Engineer: The binder covers a patch of helices and loops where hydrophobic side chains lie among serines and acidic residues. The target is the phosphopantetheine attachment site from Noviherbaspirillum humi.

Its sequence is: MTTTADLDPGLLAQVGTLLVHVLGLQKDECALRAETPLLHHLPQLDSMGVMQLLTALEEQFGIAVDDSDISSATFETLGSLTAYVAAARQA

The starting minibinder, 90 residues long, is: SLLRELKRFVERYYAERGIFDPKEKARAALEEALRVNPGESGPRPALDILVDVLLEVYGEDGMSRIGAMLLAVKIFRQFMRALRRRRANQ

How do they meet?

Analyst: The structures and effects on binding are a model's plausible guesses, not measurements. Binder helix 4 lays I66, M69, L70, V73 and F76 across the patch, while its R77 and R81 reach acidic side chains. From helix 3, R44 and L47 lie against target M48.

Engineer: What does P45→T do in binder helix 3?

Analyst: It outperforms the start in silico and becomes the working design. Neither proline nor threonine holds a contact with the target, but nearby binder D48 gains a hydrogen bond to target S47. The effect may be indirect, through a local adjustment of the helix.

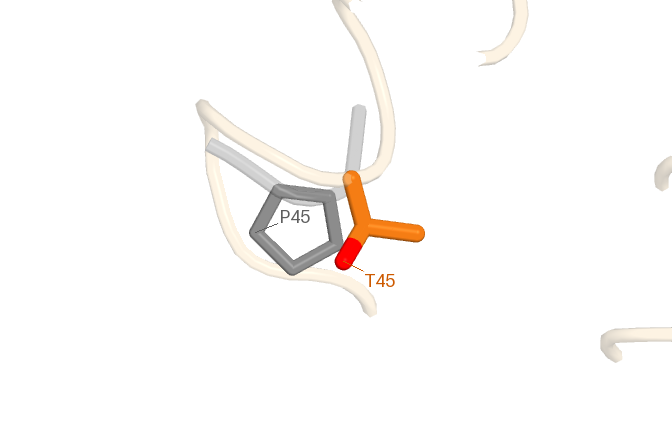
P45→T, with the old side chain gray and the new one orange; target residues, blue in close-ups, are too distant to appear here. Here and below, any dashes link polar atoms that lie close in one sampled model; the text counts only contacts that most of the models share.

Engineer: And F20→E + R65→Y + K74→R?

Analyst: The calculation favors this mutant, so all three mutations carry forward. In helix 4, K74 only grazes target D67 and I70, whereas arginine hydrogen-bonds to the former's backbone and rests against the latter. Binder Y65 brushes target D46, and position 20 stays off the interface. Binder M69 picks up target V50, though the D48 hydrogen bond and binder I66's contact with target H40 disappear. Arginine's reach plausibly helps, but its share is not isolated.

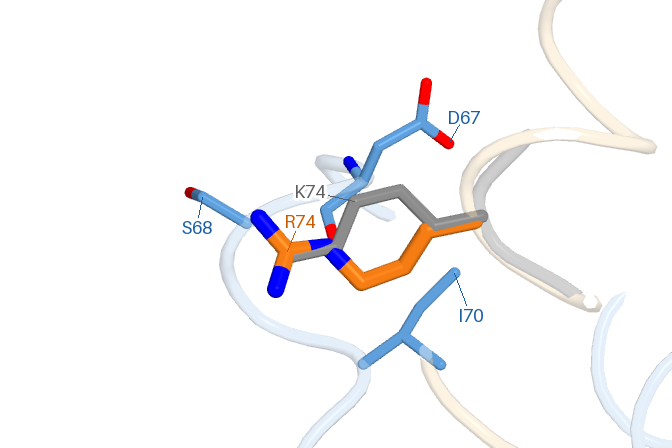
K74→R beside target D67, S68 and I70.

Engineer: How does M69→R fare in helix 4?

Analyst: It is predicted to be severely damaging, and M69 stays. Methionine lies against target D46, S47 and V50. Arginine makes hydrogen bonds involving target L45 and S47 but loses V50. Those bonds probably cannot repay the cost of putting a charge where a flexible hydrophobic chain fits.

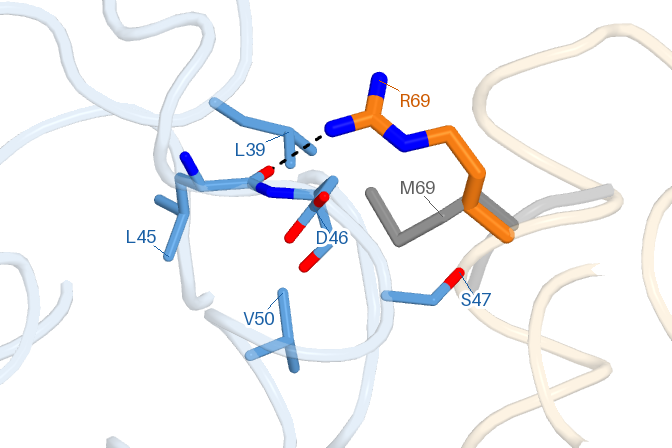
M69→R among target L39, L45, D46, S47 and V50.

Engineer: What about L47→R + V73→L?

Analyst: The pair underperforms by a wide margin in silico and is dropped. In the working design, L47 meets target S47 and M48, and V73 nestles among target S47, V50, M51 and I70. The mutant cannot be placed reliably, so its contacts are unknown. Charge at 47 or crowding at 73 could be responsible.

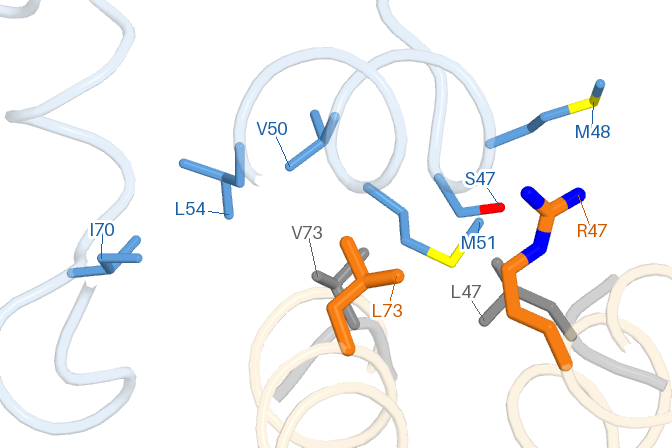
L47→R + V73→L with target S47, M48, V50, M51 and I70.

Engineer: What comes of G42→S + D48→T + R84→A?

Analyst: The set is predicted to be tolerated, with essentially no change, and is not kept. Binder positions 42, in a loop, and 84, in helix 4, have no lasting target contact either way, and T48 gives up a faint touch on target S47. Binder R44 also loses its salt bridge to target D46, which suggests that bridge is dispensable.

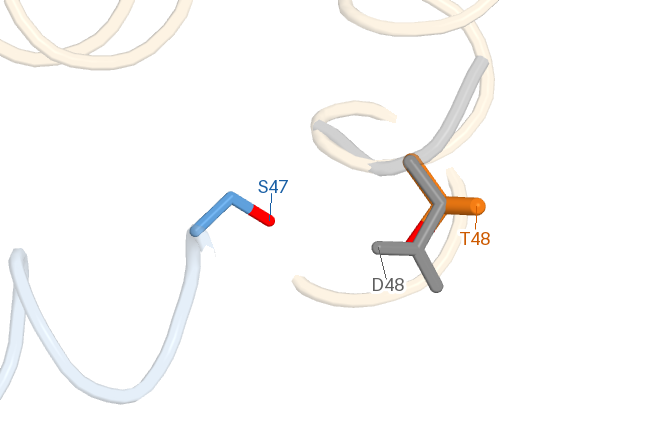
D48→T near target S47.

Engineer: And L47→F + Y65→F + Q78→M?

Analyst: It is strongly disfavored by the calculation, so the working design stands. F47 keeps leucine's partners and adds target M51, while binder V73 loses that methionine and binder M69 loses target V50. F65 leaves target D46, and position 78 still skims target D67. The larger ring at 47 may disturb the seating of helix 4, although the other mutations could contribute.

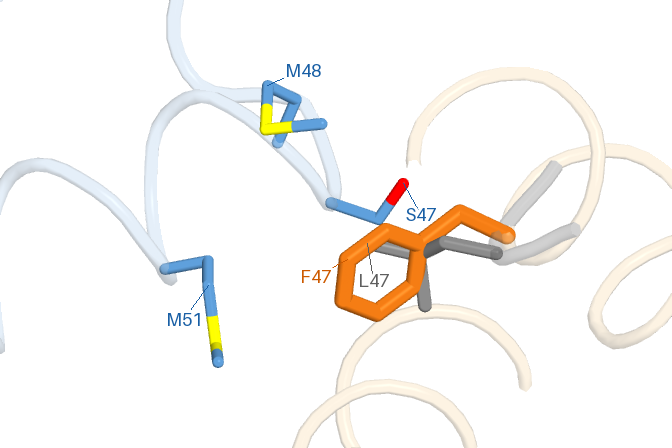
L47→F with target S47, M48 and M51.

Engineer: How about I66→V + F76→W, both in helix 4?

Analyst: This mutant underperforms in silico and is set aside. V66 retains target L39 and adds target H40, while tryptophan lies on target M51 as phenylalanine does. The contacts do not explain the decline.

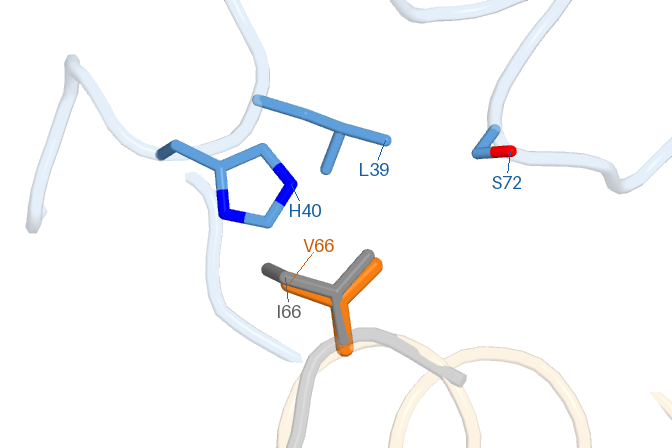
I66→V near target L39, H40 and S72.

Engineer: In helix 3, what does R44→Q + L47→A + D48→G do?

Analyst: The calculation disfavors it heavily, and none of it is kept. Q44 stays on target M48 without the salt bridge to target D46. A47 only grazes target S47 and M51, G48 remains marginal, and binder R77 loses target M51. Alanine likely leaves hydrophobic surface uncovered, and glycine may loosen the helix.

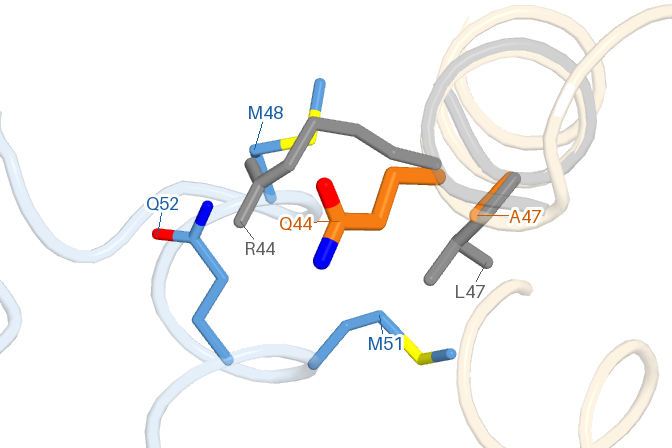
R44→Q + L47→A near target M48, M51 and Q52, with the old binder laid onto the new pose.

Engineer: And R44→Y + R77→S?

Analyst: That is predicted to be damaging, so both arginines remain. R77 runs along target M51, L54 and I70, forms salt bridges with target E58 and D67, and hydrogen-bonds to the backbone of target V65. Serine offers only a hydrogen bond to target D67. Y44 keeps target M48 and trades the D46 bridge for target Q52, while binder L47 and F76 lose their methionine contacts. Losing R77's combination of length and charge is a likely cause.

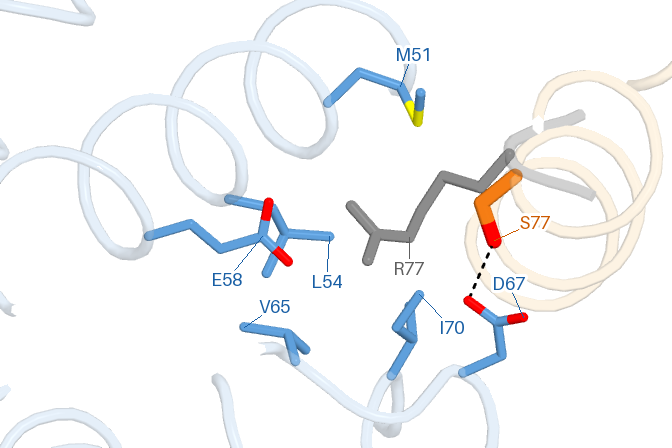
R77→S among target M51, L54, E58, V65, D67 and I70.

Engineer: What about G59→R + I66→Q?

Analyst: The pair is predicted to be advantageous and joins the working design. Q66 meets both target L39 and H40, where isoleucine meets only L39, and binder L70 now reaches L39 too. The bridge from binder R44 to target D46 lapses. Glutamine may suit this partly polar edge. Position 59 makes no stable target contact, but replacing glycine could steady helix 3.

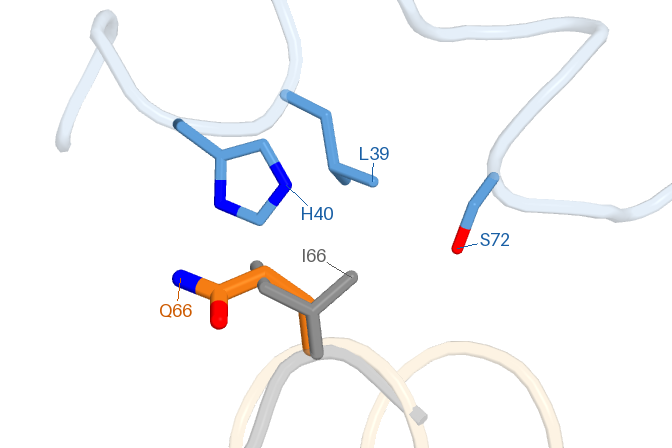
I66→Q near target L39, H40 and S72.

Engineer: How does Y14→F + L55→V + G67→D do?

Analyst: It outperforms the working design in silico and replaces it. The binder's new D67, in helix 4, hydrogen-bonds to target S72, where glycine has no side chain to offer. Positions 14 and 55, in helices 1 and 3, do not engage the target before or after. The new bond is the visible explanation, but changes within the binder may count too.

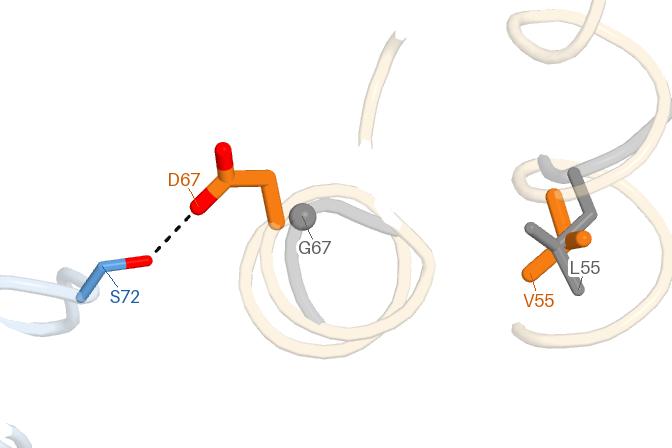
G67→D + L55→V with target S72.

Engineer: And V51→I + F76→Y?

Analyst: The calculation disfavors this one, and it is discarded. Binder position 51 still brushes target S47, the ring at 76 still covers target M51, and binder R44 even regains its bridge to target D46. Tyrosine's hydroxyl or isoleucine's bulk might be awkward, but the contacts show no clear cause.

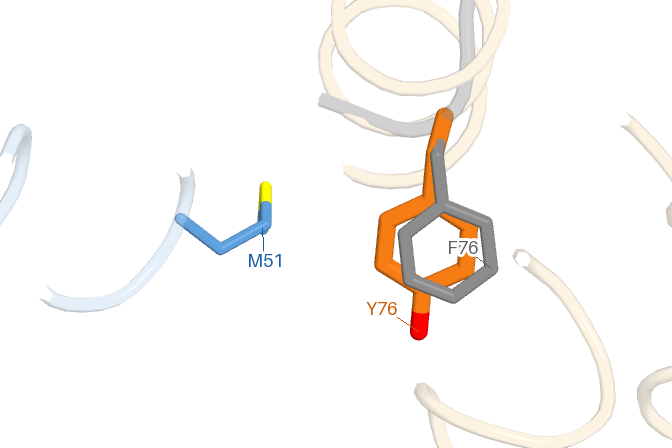
F76→Y beside target M51.

Engineer: What happens with Q66→N + D67→T + R74→F?

Analyst: It underperforms sharply in silico, leaving the working design unchanged. The shorter N66 loses target H40, and T67 loses the hydrogen bond to target S72. F74 adds target L54 to arginine's contacts, but binder V73 loses target I70, and binder R77 loses its links to target V65 and D67. Binder Y13 gains a hydrogen bond to that aspartate, apparently too little to offset the disruption along helix 4.

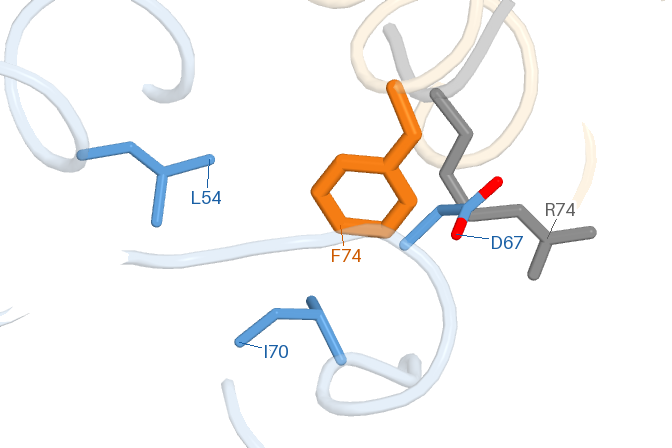
R74→F with target L54, D67 and I70.

Engineer: How about R44→M + D48→M + F76→L?

Analyst: These are predicted to be damaging together and are not adopted. M44 keeps arginine's contact with target M48, and the binder's new M48 only skims that residue, which binder L47 now loses. L76 scarcely reaches target M51. Thinner coverage of the target's methionines may explain the result.

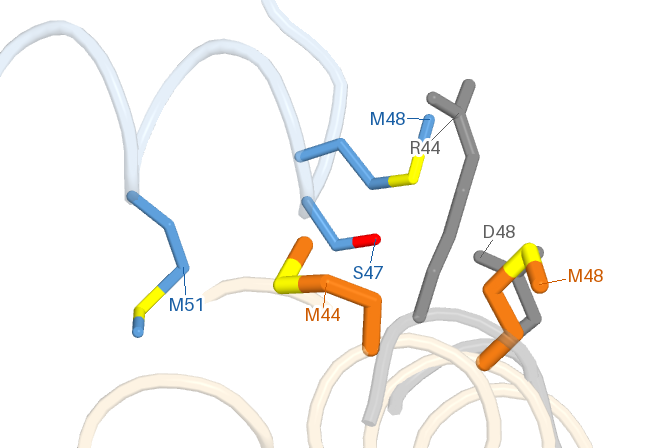
R44→M + D48→M near target S47, M48 and M51.

Engineer: And V51→L + V73→K + R77→V?

Analyst: The calculation disfavors it greatly, so it goes no further. No dependable arrangement of the complex emerges, leaving only the old contacts to reason from. Lysine brings charge to V73's largely hydrophobic seat, and valine cannot reproduce R77's salt bridges. Binder V51 is peripheral, though its mutation cannot be excluded as a cause.

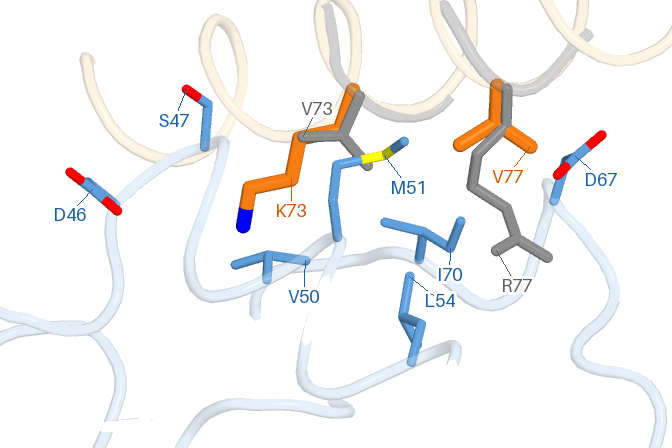
V73→K + R77→V laid onto the earlier design's pose, near target S47, V50, M51, L54, D67 and I70.

Engineer: What does F76→W do alone?

Analyst: It is predicted to be tolerated, coming out about level, and F76 stays. Either ring lies on target M51. Binder R74 gains a hydrogen bond to the backbone of target I70, while binder L47 loses target M48. This hints that I66→V is the liability in the earlier pairing, though the surrounding sequence differs.

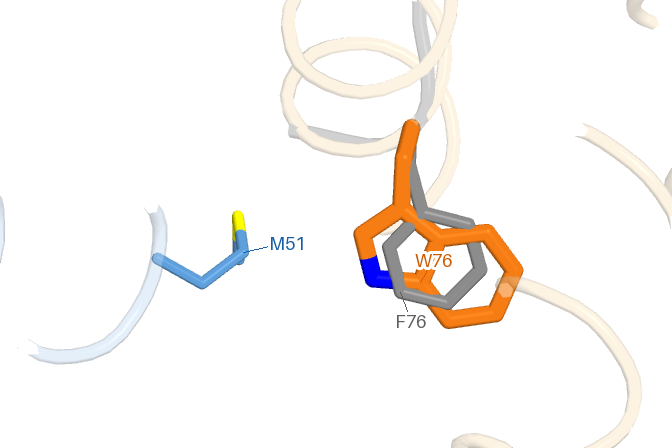
F76→W beside target M51.

Engineer: And L70→F in helix 4?

Analyst: It underperforms in silico, so leucine remains. L70 sits among target L39, V50, I70, S71 and S72. Phenylalanine keeps them all and adds target F75, and binder R44 and R74 gain polar contacts. Lost contacts therefore do not explain it; perhaps the rigid ring strains a site that leucine already fills.

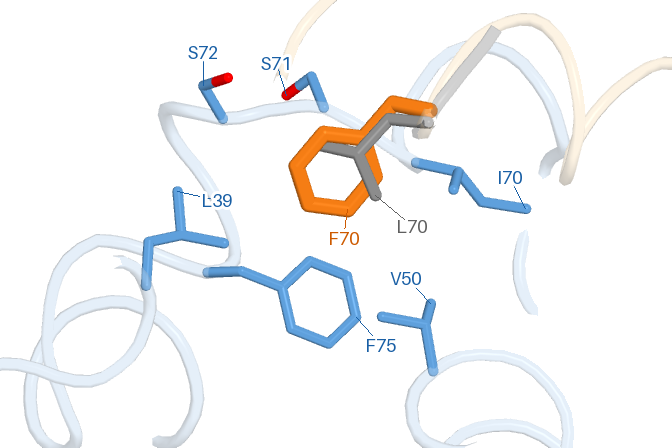
L70→F among target L39, V50, I70, S71, S72 and F75.

Engineer: Which design comes out best overall?

Analyst: The one carrying Y14→F + F20→E + P45→T + L55→V + G59→R + R65→Y + I66→Q + G67→D + K74→R. It far outperforms the start in silico, with a confidently predicted interface.

Its sequence is: SLLRELKRFVERYFAERGIEDPKEKARAALEEALRVNPGESGPRTALDILVDVLVEVYREDGMSYQDAMLLAVRIFRQFMRALRRRRANQ

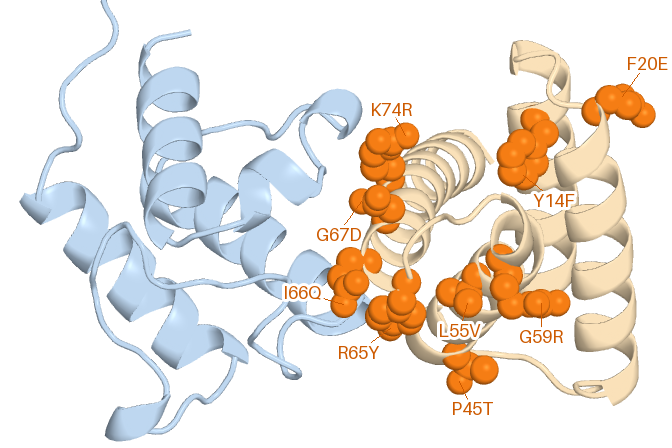
The final complex, with the target pale blue, the binder pale orange and side chains that differ from the start as orange spheres.

Engineer: What does this target want from a binder?

Analyst: The predictions favor a hydrophobic center of well-matched sizes: binder L47 against target M48, binder M69, L70 and V73 around target V50, and phenylalanine or tryptophan at 76 over target M51. Beside that center, they favor long, positive side chains, with binder R77 bridging to target E58 and D67, supported by R74 and R81. At the other edge, the favored design has polar residues, binder Q66 by target L39 and H40 and binder D67 bonded to target S72, though neither mutation is tested alone. A salt bridge to target D46 appears optional.

The predictions argue against arginine at binder position 69 and phenylalanine at 70. Less directly, from combined mutations, they warn against charge at 47 or 73, a much larger or smaller residue at 47, and a short one at 77. At the center, they seem to reward fit more than added contacts.